# Antibody Fv edits against a Myxococcales AraC-type domain protein

The target was an AraC-type arabinose-binding/dimerisation domain-containing protein from Myxococcales.

Target sequence: MTMEIAVLHRAACATVVDYRCRARPGDPAVEERHRDLSLSYVRRGSFGYRSRGAAHELVAGATLVGHAGEAYRCTHDHHGGGDECLSFQFSADALEALGAAPRPWPA

Starting Fv, with heavy (H:) and light (L:) chains each numbered sequentially: VH: EVQLVESGGGLVQPGGSLRLSCAASGFTISLYGMTWVRQAPGKGLEWIGYIGSYLGRAYYASWAKSRSTISRDTSKNTVYLQMGSLRAEDMAVYYCARELYGNYYELDAWGQGTTVTVSS VL: AIRMTQSPSSFSASTGDRVTITCQASESVYVYLSWYQQKPGKAPKLLIYYASILQSGVPSRFSGSGSGTDFTLTISSLQPEDFATYYCAQDYNYYSRARVFGGGTKVEIK

Structure prediction before any mutation:
């Protein structure tokens, strides 16, 4: 799997990252796991996303919440290849500092 | 230019303590996780702990937790390591390093290290 | 705690050789694995993170691969400046997991 990662902006509570994936149809899906809470937006392209037994097709305009420790797979079998995502990656200690009242992140 | 400079090393006696400083320049430590790693003579790298970028909370390896304190002074752009109850196995070069924040806890900048010698 | 095992612990090689170093985790670290280079008397230098992504300024002869428990660092054509010790490190720091380095692999001049 080929992935390019660029940090676009850094703040104490979060890092804004540009993910560019050049996976092709037929590339093997690899199980991955979110390390931190993240909110990602698909800017271009598309990919399959599987987590907790559910499968989703994420296209440009889709939003994905990655929960720390959650396993997932990205698949590319039904897609033209490649995607670009803008991701907000939160640190382990950032949620308390954001004054996060106990409310869930939207899915 | 990103630089990290450790200081405070030297000779200590068993049962004593170390107080190390890591002065950062070229970046603001409150935007990065900061990590301490040590290396005993002829041995590999050993993670000690880190301090988070936003709240400044410190996290430690299980072996270090009971006798170590990692702290920072953002006004001096400096990170500190205090470790007590020193033993011969604590003889090492002590490095500080900068973490990539978010999904990347990689150590992309390191200091030159400061040597702590524990008399036998 | 996750243990990281590197192989081999050392070996001799010549300039121009293709060199492969392996790292095995005792449980899955997914893609959260970094590689570092250290020369004697110097601090480690980050080469690769996220298992396969080259750090800026690192020559393209270095590459990383793997996921889960088995990882490989490859130097496609060894250069004189590549004689050093190489460390893997798991970067999966979820819920207070300790960060762990591999034991290192020393690449020596034959």
């Amino acid at each position: 799997m080929t992935m390019e990662i660029a940090v676009l902006h850094r703040a104490a509570c979060a890092t804004v990252v540009d993910y560019r994936c050049r996976a092709r149809p037929g590339d093997p899906a690899v199980e991955e796991r979110h390390r931190d809470l993240s909110l990602s937006y698909v800017r271009r392209g598309s990919f399959g996303y599987r987590s907790r037994g559910a499968a989703h097709e994420l296209v440009a305009g889709a939003t994905l919440v990655g929960h720390a420790g959650e396993a997932y797979r990205c698949t590319h079998d039904h897609h033209g290849g490649g995607d670009e995502c803008l991701s907000f990656q939160f640190s382990a200690d950032a949620l308390e500092a954001l004054g996060a009242a106990p409310r869930p992140w939207p899915a | 230019e990103v630089q990290l400079v450790e200081s405070g090393g030297g000779l200590v006696q068993p049962g004593g303590s170390l107080r190390l400083s890591c002065a950062a320049s070229g970046f603001t430590i409150s935007l990065y996780g900061m990590t301490w790693v040590r290396q005993a003579p002829g041995k590999g790298l050993e993670w000690i702990g880190y301090i988070g970028s936003y709240l400044g909370r410190a996290y430690y390896a299980s072996w270090a937790k009971s006798r170590s304190t990692i702290s920072r002074d953002t006004s001096k752009n400096t990170v500190y390591l205090q470790m007590g109850s020193l033993r011969a196995e604590d003889m090492a070069v002590y490095y500080c390093a900068r973490e990539l924040y978010g999904n990347y806890y990689e150590l992309d900048a390191w200091g030159q290290g400061t040597t702590v010698t524990v008399s036998s | 705690a996750i243990r990281m095992t590197q192989s081999p612990s050392s070996f001799s090689a010549s300039t121009g050789d293709r060199v492969t170093i392996t790292c095995q985790a005792s449980e899955s670290v997914y893609v959260y694995l970094s590689w570092y280079q250290q020369k004697p008397g110097k601090a480690p230098k980050l080469l690769i993170y996220y298992a396969s992504i080259l750090q800026s300024g690192v020559p393209s002869r270095f590459s990383g691969s793997g996921s889960g428990t088995d990882f490989t660092l490859t130097i496609s054509s060894l250069q004189p400046e590549d004689f050093a010790t190489y460390y893997c490190a798991q970067d999966y720091n979820y819920y207070s997991r300790a960060r762990v380095f591999g034991g290192g692999t020393k690449v020596e001049i034959k």

Every structure and effect described here was computed, and none was measured in the laboratory.

## The target's helix and the R35–D36 loop

The first trial paired H:Y54A with L:Y95P and gave a predicted gain. In CDR-H2, H:Y54 had rested on target residues A12, C13 and A97 (target residues carry no prefix). The smaller alanine kept C13, met D93 and A94 in the helix, and made a backbone hydrogen bond to D93. In CDR-L3, proline reached P104, where tyrosine had made no stable contact. Neither edit could be credited alone, and both entered the working design.

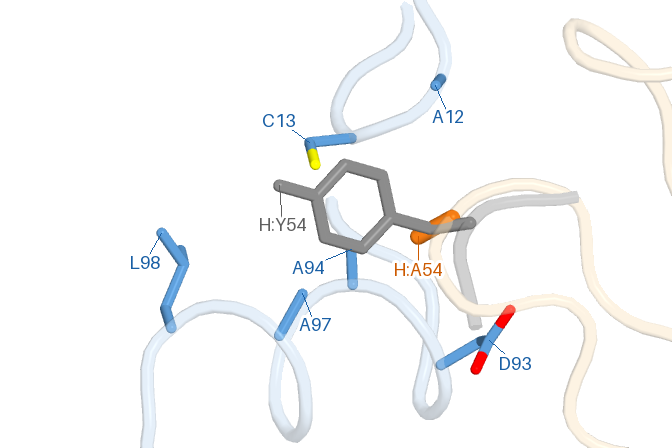
H:Y54A near target A12, C13, D93, A94 and A97, with the old side chain gray, the new one orange and target residues blue. In every panel, a dashed line is a polar contact in that particular model; the text follows the consensus of the predictions, so the two can differ.

H:Y105K, in CDR-H3, was predicted to weaken binding. Tyrosine had lain against R35 and D36 and hydrogen-bonded to D36. Lysine formed a salt bridge with D36 but packed only against R35, and the L:D91 salt bridge to R35 disappeared. A positive charge beside that arginine was probably a poor substitute for a ring.

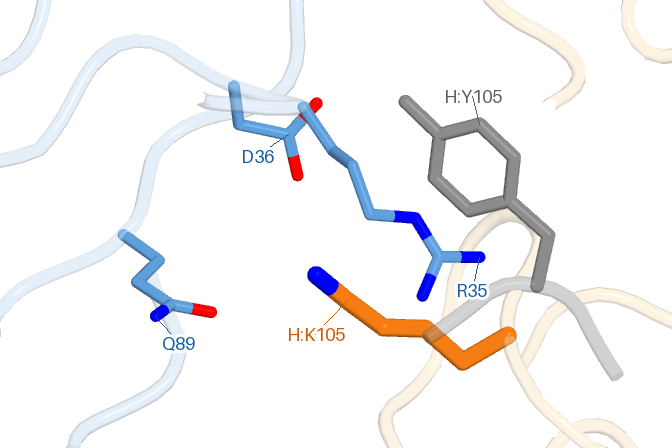
H:Y105K with target R35, D36 and Q89.

With H:N103Y, also in CDR-H3, computed binding held steady. Asparagine had touched R35 and hydrogen-bonded to the D36 backbone and, through its own backbone, to Q89. Tyrosine lay on I5 and V7 instead, apparently trading polar contacts for hydrophobic ones of similar worth. It was not kept.

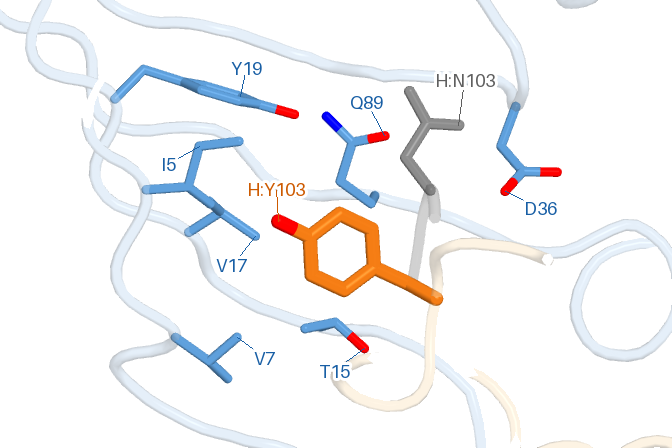
H:N103Y with target I5, V7, Y19, D36 and Q89.

H:S53K, in CDR-H2, also left predicted binding about the same. Serine had hydrogen-bonded to the A12 backbone and to D93. The longer lysine packed against A12 and bonded to T15 and the A11 backbone, an apparently even exchange. Serine stayed.

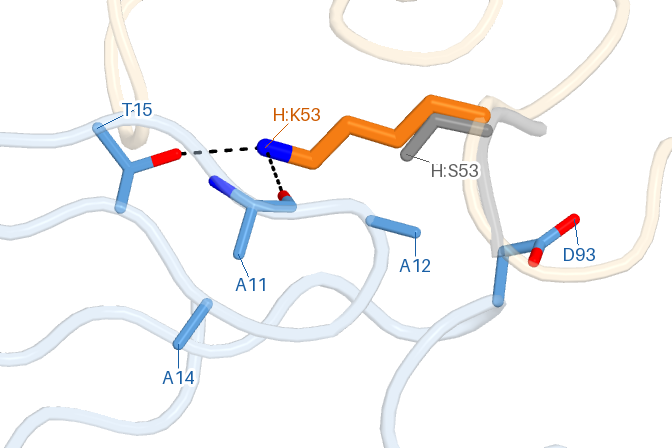
H:S53K with target A11, A12, T15 and D93.

Combining H:N103S with L:R97W produced a large predicted loss. H:N103 had engaged R35, D36 and Q89, while L:R97 in CDR-L3 had formed a salt bridge with D36. The edited Fv could not be placed reliably on the target, so no new contacts were available to explain the result or separate the edits.

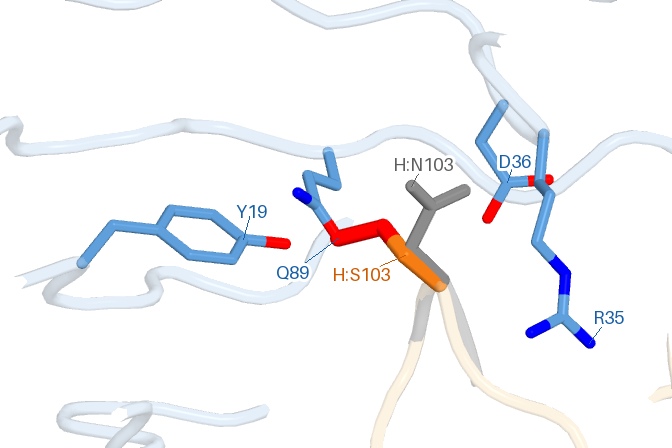
H:N103S with target Y19, R35, D36 and Q89.

## The target's strands and flanking contacts

Computed binding went down when H:S53N was paired with L:Y30H. Asparagine only grazed D93, losing serine's hydrogen bonds. In CDR-L1, L:Y30 had covered E31, E32 and R33 and hydrogen-bonded to R33, whereas the smaller histidine just brushed E32. Both sites lost contact, so either could have been responsible.

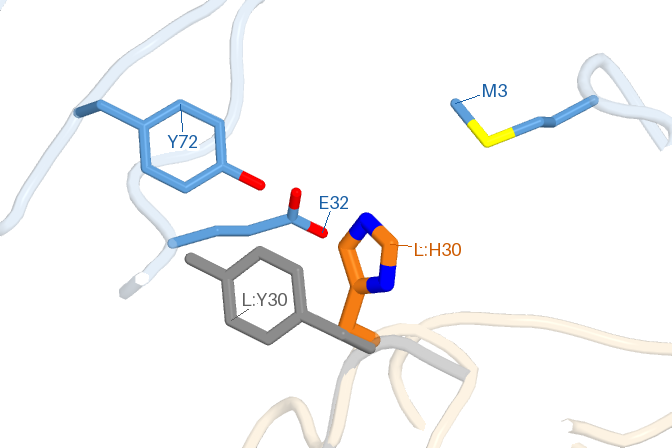
L:Y30H with target M3, E32 and Y72, the old binder laid onto the new pose.

L:I53V, in CDR-L2, made no real difference to predicted binding and was not adopted. Isoleucine had touched M1, and valine touched I5. Either branched hydrophobic side chain seemed to suit these nonpolar residues.

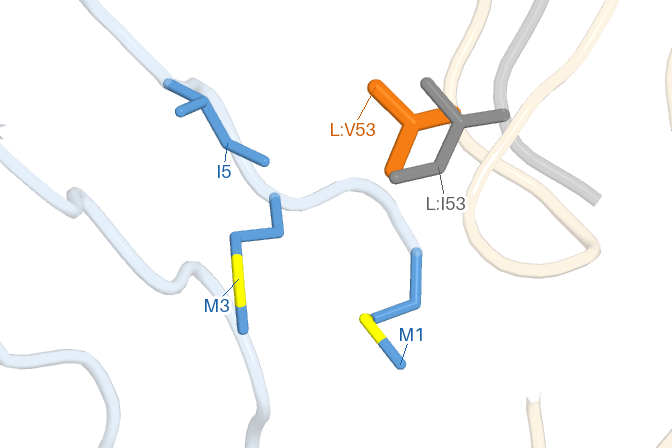
L:I53V with target M1, M3 and I5.

H:L31I, in CDR-H1, was likewise neutral in the prediction. Both isomers packed against R10 and A11, so the position of the branch appeared to matter little. Leucine remained.

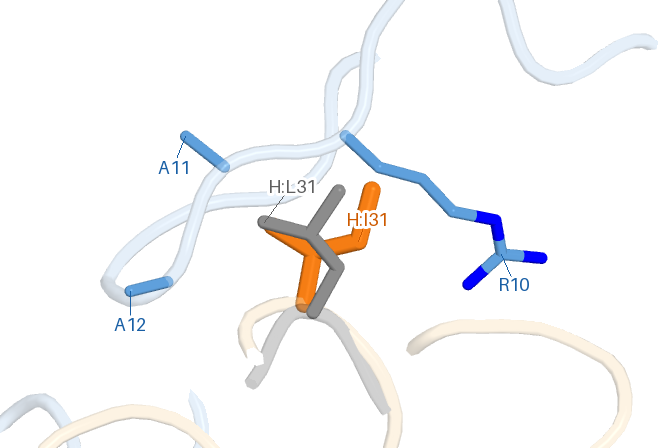
H:L31I with target R10, A11 and A12.

## Heavy-chain loops at the helix and R10

H:R57F, in CDR-H2, was predicted to weaken binding sharply. Arginine had packed against E96 and formed a salt bridge with it. Phenylalanine touched D93 and E96 and made a backbone hydrogen bond to D93, but offered no charge to this acidic face of the helix. The missing salt bridge was a likely cause, although H:N103 also lost contacts with R35 and D36.

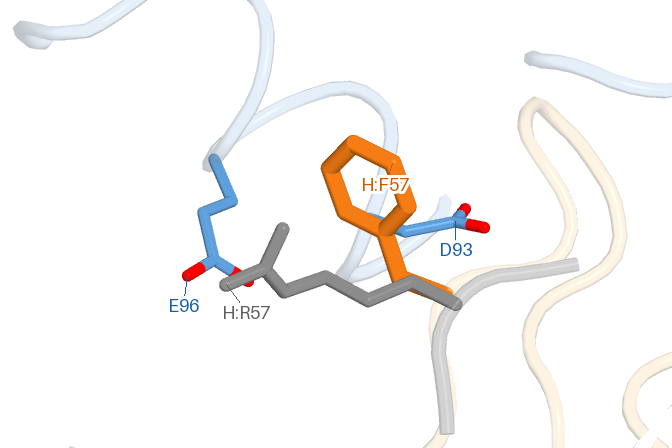
H:R57F with target D93 and E96.

H:Y101G, in CDR-H3, brought a large predicted gain and joined the working design. Tyrosine had lain on I5 and V7, while glycine made only a glancing contact with R10. Nearby, H:N103 gained a hydrogen bond to R35 and packing against D36, and the H:R57 backbone bonded to D93. Removing the ring, or adding glycine's flexibility, may have let the loop settle more favorably.

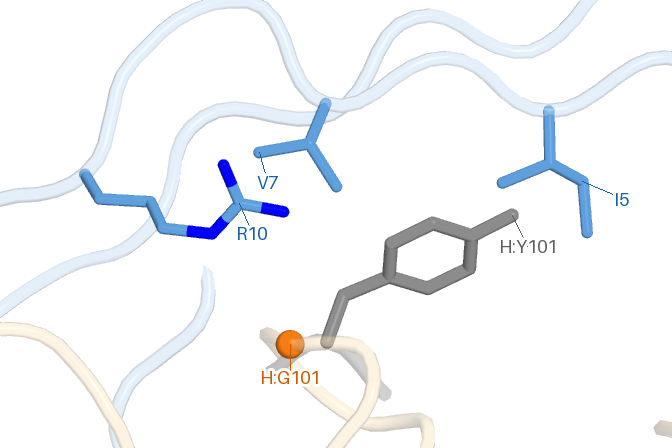
H:Y101G with target I5, V7 and R10.

Computed binding was essentially unchanged by H:L55T in CDR-H2. Threonine retained leucine's packing on E96 and A97 and its backbone bond to D93, adding packing and a hydroxyl bond to D93. The H:R57 bond to D93 was lost, perhaps offsetting these additions. The edit was not carried forward.

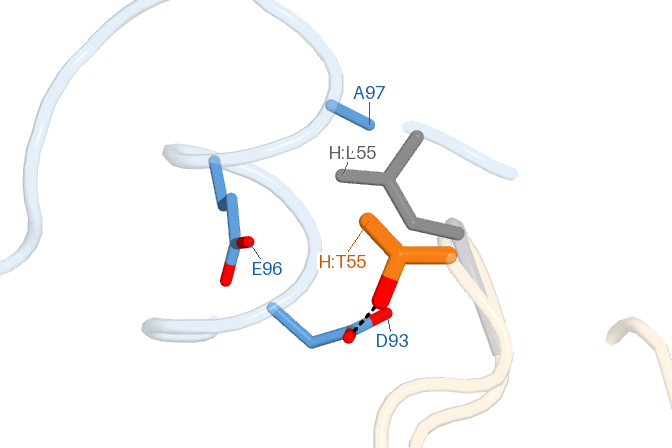
H:L55T with target D93, E96 and A97.

A large predicted loss followed H:R57N together with L:P95S. Asparagine hydrogen-bonded to D93 and E96 but could not reproduce arginine's salt bridge. Proline had lightly touched A92, and serine made no lasting contact. The result fitted a need for positive charge at H:57, though the proline's removal could also have contributed.

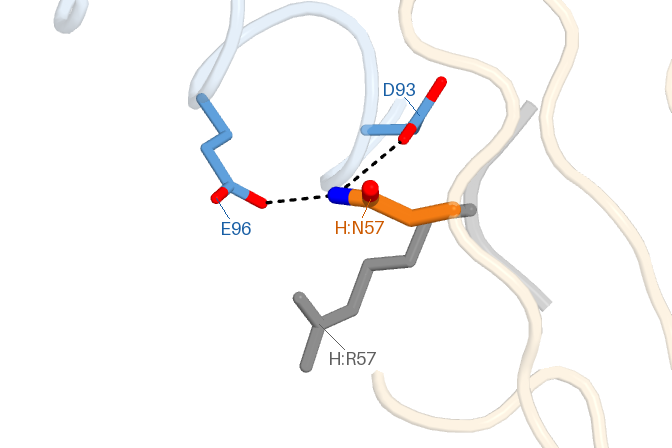
H:R57N with target D93 and E96.

When H:L31I was combined with L:P95M, computed binding fell steeply. Isoleucine kept A11 but lost R10. Methionine reached P102 and W105, where proline had only skimmed A92, while H:N103 lost its side-chain bond to R35. Because H:L31I alone had been neutral in an earlier working design, L:P95M was the likelier cause. Proline may have helped by restraining the shape of CDR-L3.

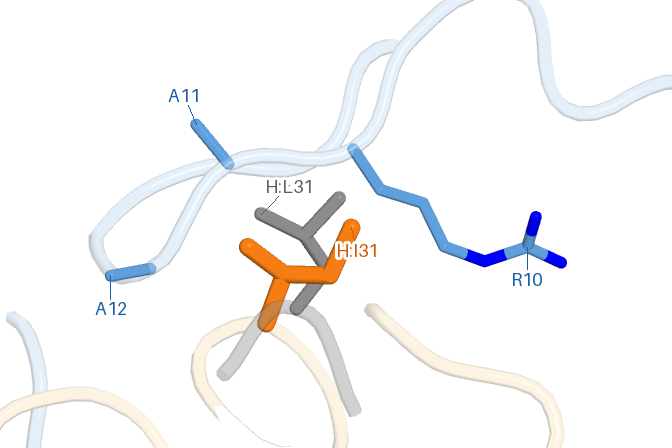
H:L31I with target R10, A11 and A12.

## Aromatic positions in CDR-L1, CDR-H1 and the framework

L:Y32K, in CDR-L1, was predicted to weaken binding greatly. Lysine preserved tyrosine's hydrogen bond to the R33 backbone and added a salt bridge with E32, but gave up the packing against R35. H:N103 also lost contacts with R35 and D36. As with H:Y105, a ring beside R35 seemed more valuable than a new ion pair.

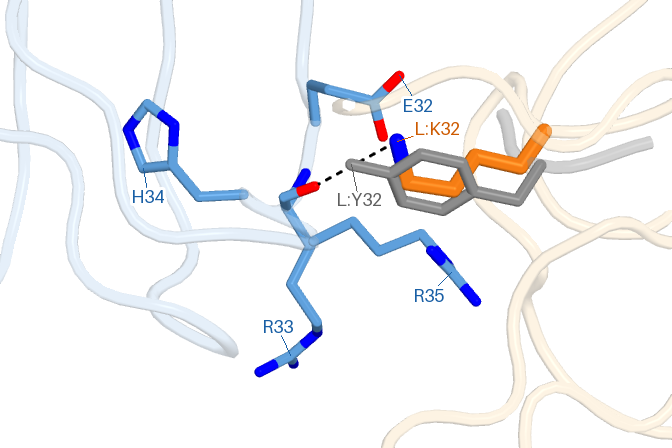
L:Y32K with target E32, R33, H34 and R35.

H:Y32E, in CDR-H1, gave a predicted loss. Tyrosine had packed against R10 and hydrogen-bonded to it, and glutamate kept the packing and formed a salt bridge. However, H:L31 lost contact with R10, and the positively charged H:R98 now lay close to that arginine. Repulsion and lost contact may have outweighed the salt bridge.

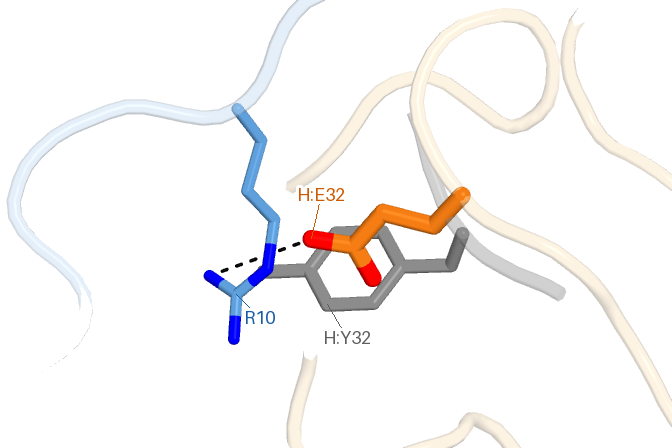
H:Y32E with target R10.

Computed binding went up with the framework edit L:Y49F, which was retained. Tyrosine had made only marginal contact with I5, whereas phenylalanine packed against it, plausibly because a ring without a hydroxyl better suited this nonpolar residue. In CDR-L3, L:Y92 and L:Y94 also gained backbone hydrogen bonds to W105, which may have contributed.

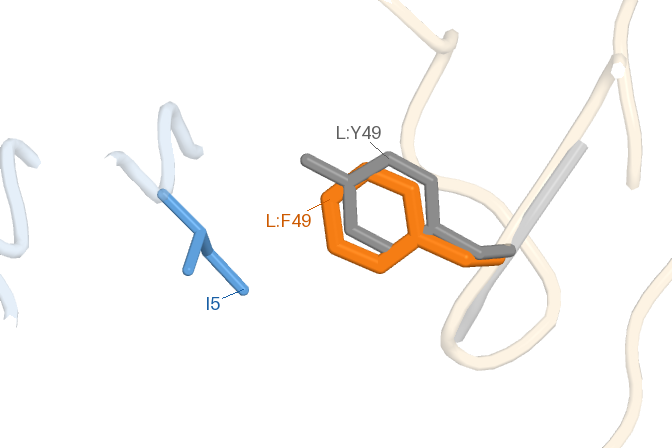
L:Y49F with target I5.

## CDR-H3 at R35, D36 and Q89

H:N103S on its own left predicted binding about level and was not kept. Serine preserved asparagine's backbone bonds to R35 and Q89 and its bond to the D36 backbone. It lost the side-chain bond to R35 and packing on D36, but added a bond to Q89. This cast suspicion on L:R97W in the earlier pair, although the working design had since changed. The L:R97 salt bridge vanished here too without a predicted cost, so tryptophan's bulk may have been the problem.

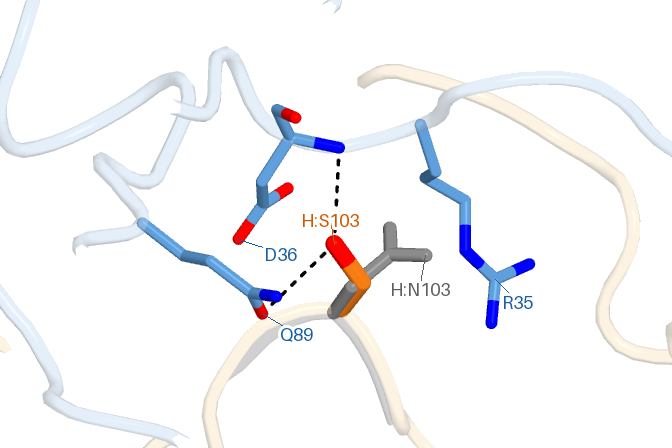
H:N103S with target R35, D36 and Q89.

## What the target wants from a binder

The best design carried H:Y54A, H:Y101G, L:Y49F and L:Y95P. It showed a large predicted gain over the start, and its interface was modelled with confidence.

Final sequence: VH: EVQLVESGGGLVQPGGSLRLSCAASGFTISLYGMTWVRQAPGKGLEWIGYIGSALGRAYYASWAKSRSTISRDTSKNTVYLQMGSLRAEDMAVYYCARELGGNYYELDAWGQGTTVTVSS VL: AIRMTQSPSSFSASTGDRVTITCQASESVYVYLSWYQQKPGKAPKLLIFYASILQSGVPSRFSGSGSGTDFTLTISSLQPEDFATYYCAQDYNYPSRARVFGGGTKVEIK

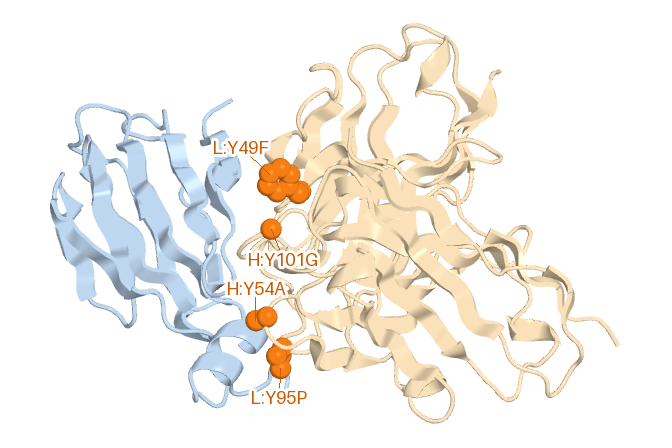
The final complex, with the target pale blue, the binder pale orange and side chains that differ from the start as orange spheres.

The predictions favored tyrosines against the target's arginines: L:Y32 and H:Y105 at R35, and H:Y32 at R10. At the acidic helix, they favored arginine at H:57 opposite E96, with the CDR-H2 backbone hydrogen-bonding to D93. Target I5 was best met by a nonpolar ring at L:49, and glycine was preferred to tyrosine at H:101. Alanine at H:54, proline at L:95, tyrosine at L:30 and arginine at L:97 were also favored, but only on evidence from paired edits. H:31, H:53, H:55, H:103 and L:53 tolerated the single edits tried.

The predictions argued against removing the charge at H:57, replacing L:P95, or exchanging the arginine-facing tyrosines for charged residues. Each such tyrosine exchange created a salt bridge, yet computed binding went down every time.